The target was a 4'-phosphopantetheinyl transferase superfamily protein from Flavobacterium.

Target sequence: MIGNDIVDLALAKKQSNWRRKGYLEKIFTQQEQHLINNTQNPNLMVWNLWSRKEAAYKIYNRETSIRAFIPLQLECSYESENIGTVSCRGFEYFTKTVLSEDFVYTIAVSQQDLFKTIAAIVIEDKIIKVDGIPFLENQNSSFKRVVSITHHGRFWKGIALKFEY

Starting minibinder: MDYSKLSFEELLEEAAEIVKENGVFPDYVDLDEESAAEALLKKAIEEYKDELEEVKEENPDDEDAEKIYLWDVVVDYIEFFEY

Computed backbone of the complex, before any changes:
Amino acid sequence: MIGNDIVDLALAKKQSNWRRKGYLEKIFTQQEQHLINNTQNPNLMVWNLWSRKEAAYKIYNRETSIRAFIPLQLECSYESENIGTVSCRGFEYFTKTVLSEDFVYTIAVSQQDLFKTIAAIVIEDKIIKVDGIPFLENQNSSFKRVVSITHHGRFWKGIALKFEY
Amino acid sequence: MDYSKLSFEELLEEAAEIVKENGVFPDYVDLDEESAAEALLKKAIEEYKDELEEVKEENPDDEDAEKIYLWDVVVDYIEFFEY
Repeated sequence: MIGNDIVDLALAKKQSNWRRKGYLEKIFTQQEQHLINNTQNPNLMVWNLWSRKEAAYKIYNRETSIRAFIPLQLECSYESENIGTVSCRGFEYFTKTVLSEDFVYTIAVSQQDLFKTIAAIVIEDKIIKVDGIPFLENQNSSFKRVVSITHHGRFWKGIALKFEY
Repeated sequence: MDYSKLSFEELLEEAAEIVKENGVFPDYVDLDEESAAEALLKKAIEEYKDELEEVKEENPDDEDAEKIYLWDVVVDYIEFFEY
């Protein structure tokens, strides 16, 4: 399955006080805090890791039907600014992250080879929900494509699997 | 909004409006927005009680320092569940 998350960096700066006491300890593991504290741009690292946790959580929530505030249990293994994994309660998710001056955008997949099967969708595409799971409406087929949508501030991003999953 | 001027009841009302606008509390789906916001505030107070004591100790003349801190926590909770 797939998940995504986008962070508008300008809006996040206004909305979040991640430097307050307790934030890092309640949201990030010790390894993740080490990464944040040892980079030249801690703010970017915070939102990089946050976006990975959020993208992976969407898959976890959708596949297990569990909804909980569990950022510490969504443990990032940081390979690079663009690539990593997230472990959650015995599951592993694979992430790809795009960074820019204006945003941080992460896509997560439950299986590595799903990255090849993802297509971008636009805000005008029609979305239907079946049992709370969003699908892309396909005019020329009886099958439905799984989608993930994220919106923050100035940015909207949508992705779909190229085939029924 | 200047949250330092809000009473606790007014803060609860603002949290309930954010819950309503974001529509994201499956653990609280059977609760109205005000009851869900109260549950979030109680969760925040319990989870961050040591930090709230530190905020109070570091800001003894600021009666609203704890409210602002709790507001930041509630925003983090809501943003984690957004969409």

All structures and outcomes described here were computed, and remain plausible but untested predictions.

In round 1, following the binder mutations Phe25 to Met, Glu51 to Gln and Glu79 to Asp, the target was predicted to be bound less well. Neither this variant nor the starting design settled into a reliable pose, so contacts offered no explanation. The start remained the baseline.

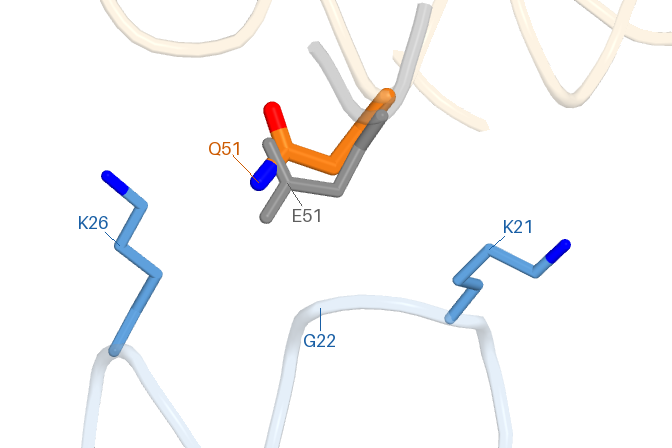
Glu51 to Gln near target Lys21, Gly22 and Lys26, with the old side chain gray, the new one orange and target residues blue. These views use one predicted model apiece and draw its polar contacts as dashes; a bond that most other predictions lack is treated as absent in the text.

Round 2 changed the binder by Phe80 to Asp, in helix 3. Predicted binding was impaired. The pose stayed uncertain, but this lone exchange of an aromatic ring for a small acid suggested that the position needed bulk or hydrophobicity.

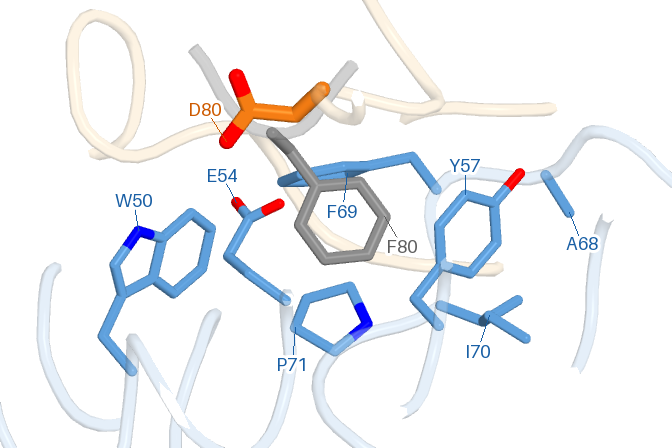
Phe80 to Asp with target Trp50, Tyr57 and Phe69.

With Phe25 to Tyr, Glu51 to Gln, Tyr77 to Arg and Phe80 to His in round 3, the binder was expected to bind less avidly. Helix 3 had traded hydrophobic rings for more polar groups, though without a dependable pose no mutation could be singled out.

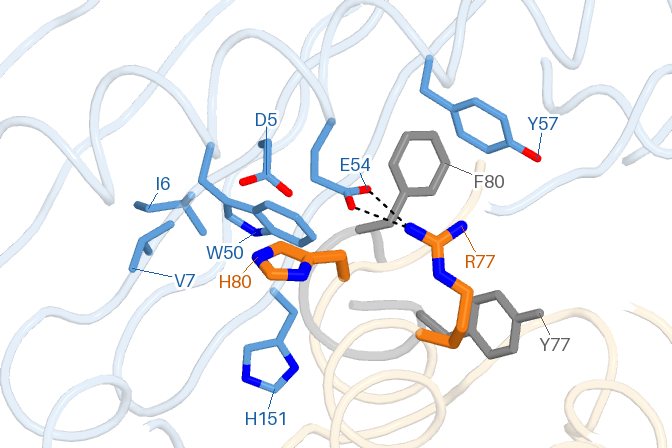
Phe80 to His and Tyr77 to Arg, the old binder overlaid on the new pose, with target Trp50, Tyr57 and His151.

According to the prediction, the round 4 variant, Pro26 to Asp with Phe80 to Lys, bound worse than the baseline. Its placement was again unresolved. A positive charge at binder position 80, at least in this pairing, had fared poorly just as a negative one had.

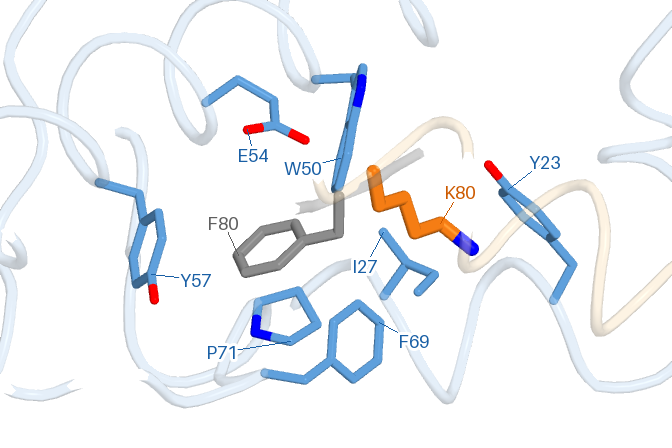
Phe80 to Lys with target Trp50, Tyr57 and Phe69.

Round 5 brought Asp72 to Gln: predicted binding improved. A credible pose emerged, with the binder's Gln72, in helix 3, lying against target Asn17 and Arg20. Charge alone would have favored Asp beside an arginine, so the longer reach of the neutral amide probably mattered more. This became the baseline.

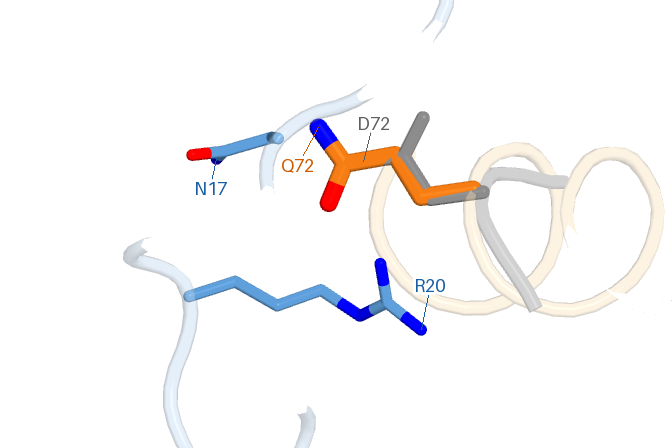
Asp72 to Gln with target Asn17 and Arg20.

Following Asp2 to Met, Glu58 to Arg and Val73 to Pro in round 6, the target was predicted to be bound far worse, and the pose became indeterminate. Binder Asp2 and Val73 had only grazed the target, but Glu58, in helix 2, had formed a salt bridge with target Lys21. Reversing that charge and putting proline into helix 3 were both plausible causes.

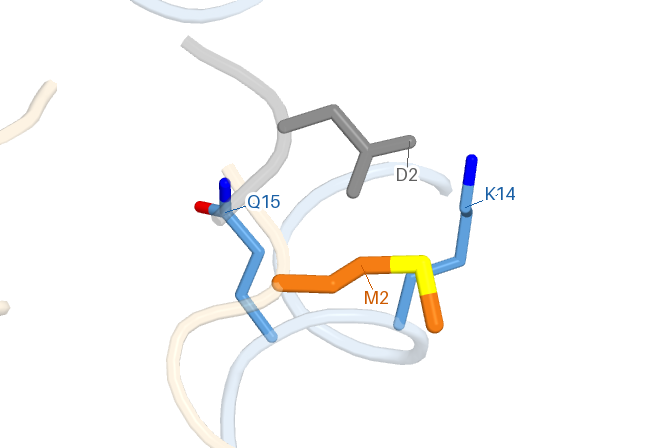
Asp2 to Met, overlaid on the earlier pose, with target Lys14 and Gln15.

Round 7 changed the binder by Asp76 to Gly and Phe80 to Lys. Predicted binding was severely impaired, and no reliable pose remained. Binder Asp76 had paired with target Arg20 and rested on Tyr23, while Phe80 had occupied a hydrophobic pocket lined by target Trp50, Tyr57, Phe69, Ile70, Pro71 and Leu74. Glycine could supply no salt bridge, and lysine presumably suited the pocket poorly.

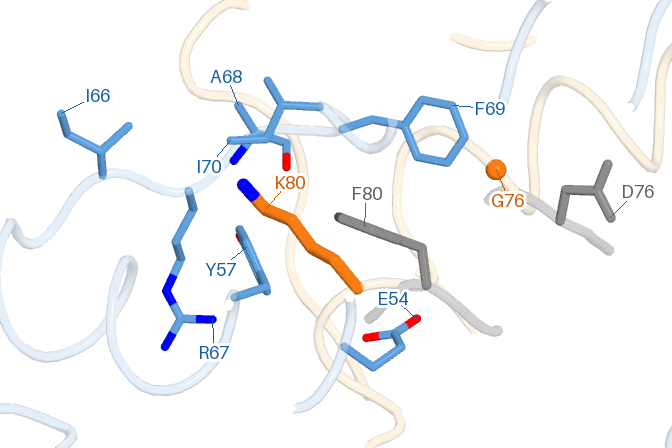
Phe80 to Lys and Asp76 to Gly, overlaid on the earlier pose, with target Tyr57, Phe69 and Ile70.

With Val73 to Ala and Phe80 to Trp in round 8, the binder was expected to bind more avidly. Its Ala73 brushed target Arg20 as valine had. Trp80 kept the pocket contacts, reached target Lys53 and Glu54, and hydrogen-bonded to the backbone of target Ala68 and, through its own backbone, to target Glu54. A larger ring with a hydrogen-bond donor was the likelier source of the gain. The pose also shifted, bringing binder Glu47 and Glu51 into salt bridges with target Lys26. Both mutations were retained.

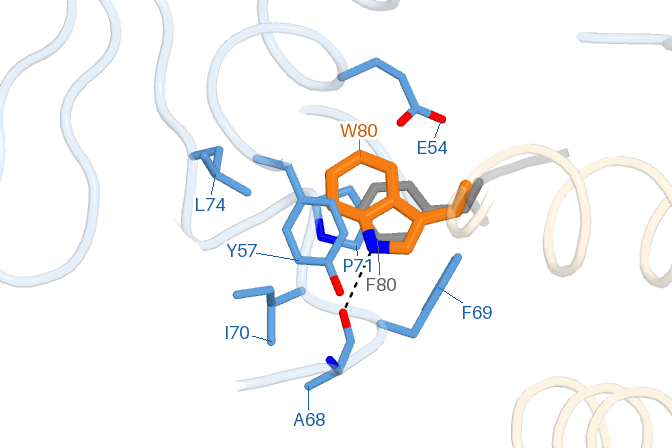
Phe80 to Trp with target Glu54, Tyr57, Ala68 and Phe69.

According to the prediction, the round 9 variant, Phe25 to Tyr, Tyr77 to Leu and Glu82 to Lys, bound better than the baseline and replaced it. Binder Glu82 had sat near the like charge of target Asp5, whereas Lys82 hydrogen-bonded to the backbone of target His151, so relief of repulsion may have helped. Binder Leu77 still lay on target Phe69, and Tyr25 touched target Arg67 more lightly than Phe had. Binder Gln72 gained backbone hydrogen bonds with target Gln15 and Asn17, although other links lapsed, including the bridge from binder Glu47 to target Lys26.

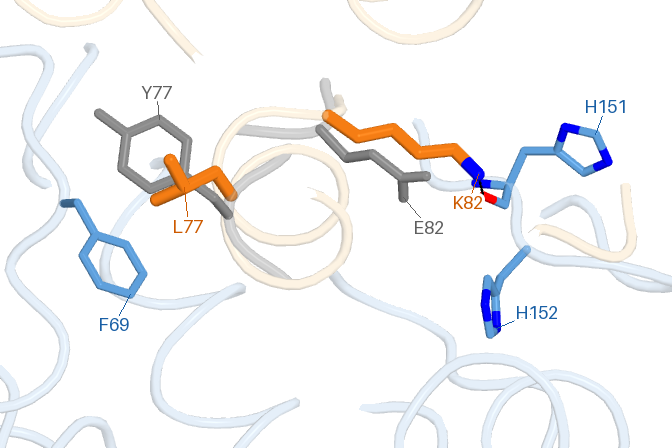
Glu82 to Lys and Tyr77 to Leu with target Phe69, His151 and His152.

Round 10 brought Glu79 to Asn: predicted binding held about steady. Binder Glu79 had only skimmed target Gln15, Trp50, Glu54 and His152. Asn79 formed a hydrogen bond to target Gln15, but this apparently added little, and the baseline stood.

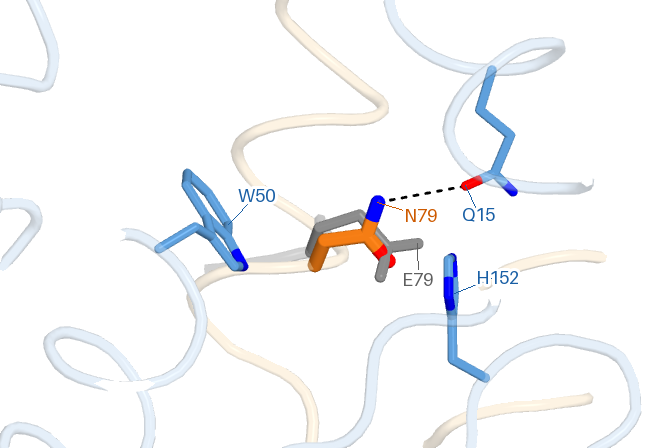
Glu79 to Asn with target Gln15, Trp50 and His152.

Following Asp2 to Arg and Lys43 to Ile in round 11, the target was predicted to be bound less well. Neither binder position made lasting contact before or after, leaving no direct explanation. Elsewhere, binder Trp71 and Gln72 lost contacts with target Gln15 and Ser16, suggesting an indirect effect.

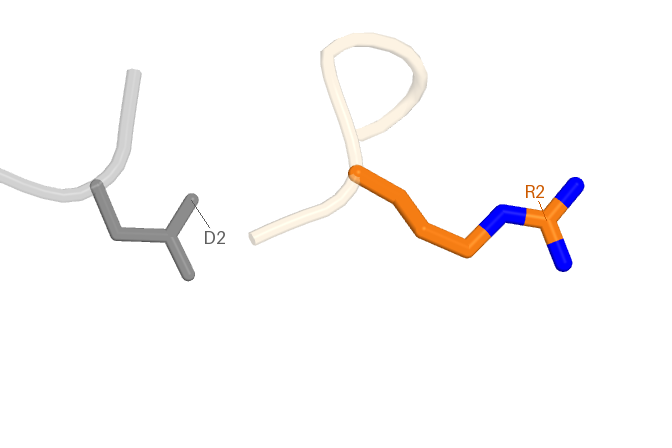
Asp2 to Arg, the old binder overlaid on the new pose, with no target residue near enough to draw.

Round 12 changed the binder by Glu17 to Lys, Ile18 to Leu, Pro26 to Leu and Glu79 to Asn. Predicted binding was enhanced, and all were carried forward. Their own contacts explained little: binder Lys17 had no steady partner, and the others touched the target only lightly. Asn79 had also been neutral alone. The benefit may have come from subtle reseating, as binder Tyr25 now met target Gly132 and binder Tyr48 met target Phe69.

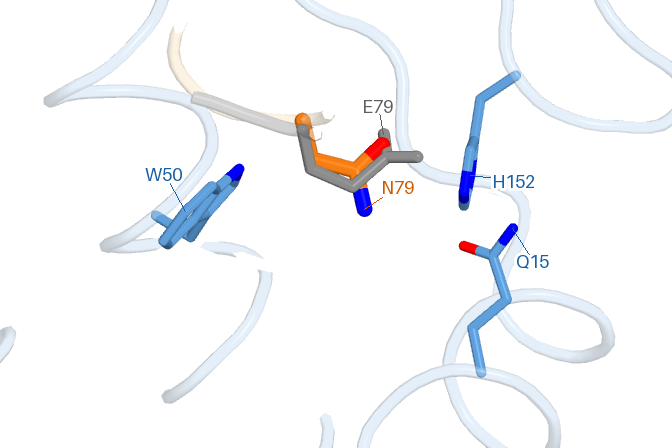
Glu79 to Asn with target Gln15, Trp50 and His152.

With Glu21 to Leu and Tyr48 to Arg in round 13, the binder was expected to bind less avidly. Either side chain at its position 21 merely grazed target His151. Binder Tyr48, in helix 2, had lain against target Lys26 and Phe69. Arg48 gave up Phe69 and approached the like charge of target Arg20, while binder Gln72 lost its bonds to the target backbone. These costs apparently outweighed a new hydrogen bond to the backbone of target Gly22 and a salt bridge between binder Asp27 and target Arg67.

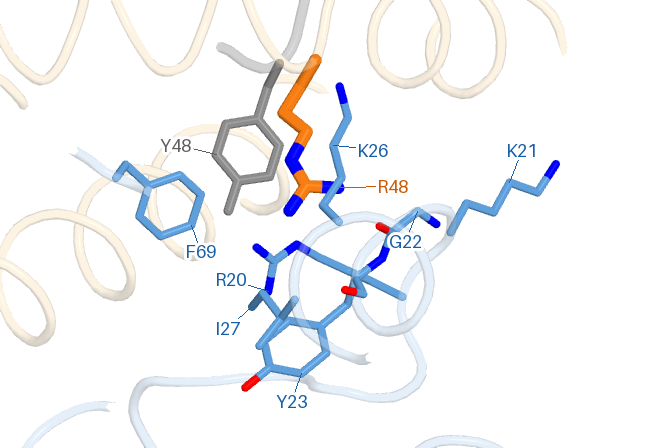
Tyr48 to Arg with target Arg20, Gly22, Lys26 and Phe69.

According to the prediction, the round 14 variant, Leu18 to Ile, Glu58 to Val, Ala73 to Phe and Asp76 to Ala, bound far worse than the baseline. It had no well-defined pose. Removing binder Glu58 and Asp76 eliminated their salt bridges to target Lys21 and Arg20, a likely cause, though the bulky Phe73 might also have crowded the interface.

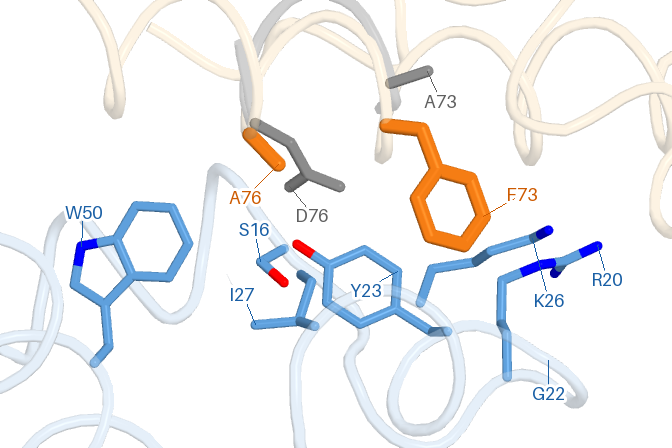
Asp76 to Ala and Ala73 to Phe with target Arg20 and Tyr23.

Round 15 brought Gln72 to Asp, Trp80 to Phe and Lys82 to Glu: predicted binding deteriorated sharply. Binder Asp72 still hydrogen-bonded to target Asn17 but lost the backbone bonds. Phe80 stayed in the pocket without reaching target Lys53 or Ile70 or bonding to Ala68. Binder Glu82 found a hydrogen bond to target Thr150 but sat near the acidic target Asp5 and Glu54. These reversions supported the earlier interpretations without separating their contributions.

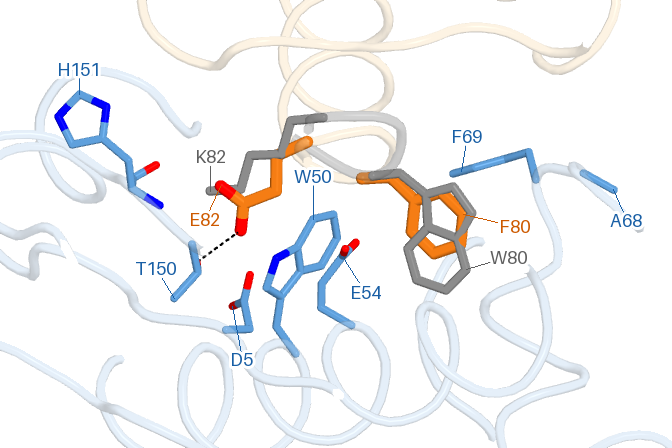
Trp80 to Phe and Lys82 to Glu with target Asp5, Trp50, Ala68 and Thr150.

Following Tyr48 to Arg, Glu54 to Asp and Phe81 to Met in round 16, the target was predicted to be bound far worse. Binder Arg48 again left target Phe69 and neared Arg20. The shorter binder Asp54 still touched target Lys21 but no longer formed the salt bridge. Binder Met81 kept the contacts with target Ala68 and Phe69 and added Arg67, which made the other mutations the likelier culprits.

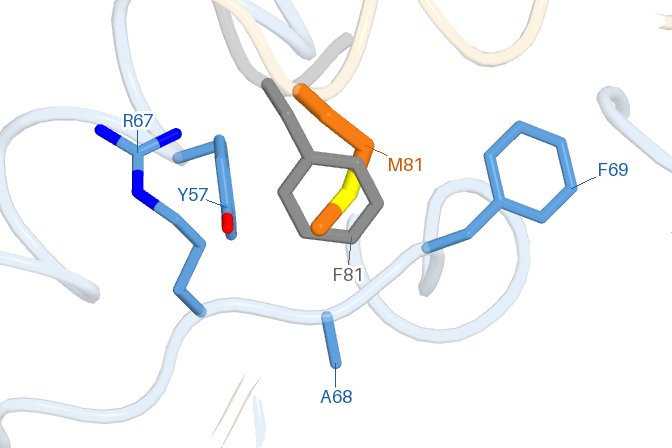
Phe81 to Met with target Tyr57, Arg67, Ala68 and Phe69.

Round 17 changed the binder by Ala16 to Ile and Ile68 to Glu, with essentially no net effect on predicted binding. Neither position engaged the target steadily in either form, and the baseline was kept.

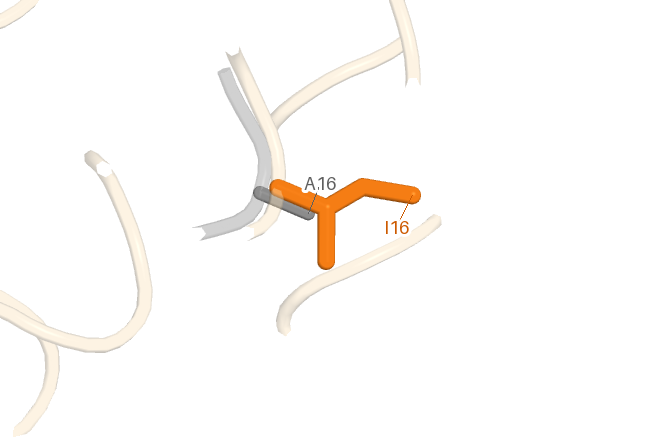
Ala16 to Ile, with no target residue near enough to draw.

The best design was therefore that of round 12, which also carried the mutations of rounds 5, 8 and 9. It had a confidently modelled interface and was predicted to bind far better than the start.

Final minibinder: MDYSKLSFEELLEEAAKLVKENGVYLDYVDLDEESAAEALLKKAIEEYKDELEEVKEENPDDEDAEKIYLWQAVVDLINWFKY

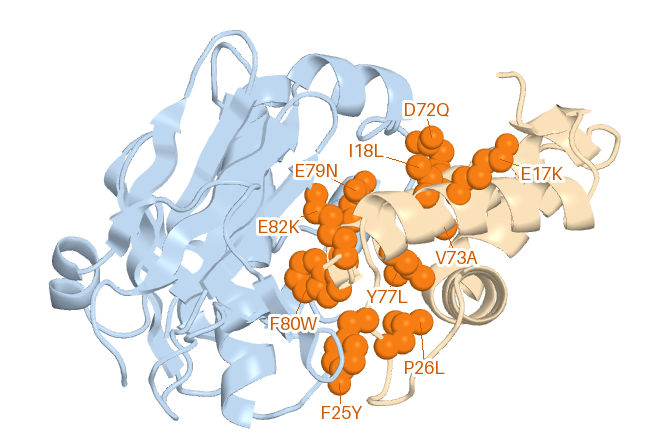
The whole final complex, with the target pale blue, the binder pale orange and side chains that differ from the start as orange spheres.

The predictions favored a large aromatic anchor at binder position 80, best served by Trp, filling the pocket around target Trp50, Tyr57 and Phe69 and bonding to the Ala68 backbone. Hydrophobic side chains at binder positions 48, 77 and 81 covered target Phe69, while binder Tyr25 engaged target Arg67 and Asp131.

Around this core, the preferred design matched the target's charges: binder Asp76 faced target Arg20, binder Glu54 and Glu58 faced target Lys21, and binder Glu51 faced target Lys26. Gln was favored at binder position 72, where it reached the backbone of target Gln15 and Asn17, and Lys at position 82, near an acidic part of the target. The predictions disfavored variants that put a charged residue or His at binder position 80, Arg at 48 or an acid at 72 or 82, or that removed or shortened the acids facing target Arg20 and Lys21, although most of these mutations were seen only in combination.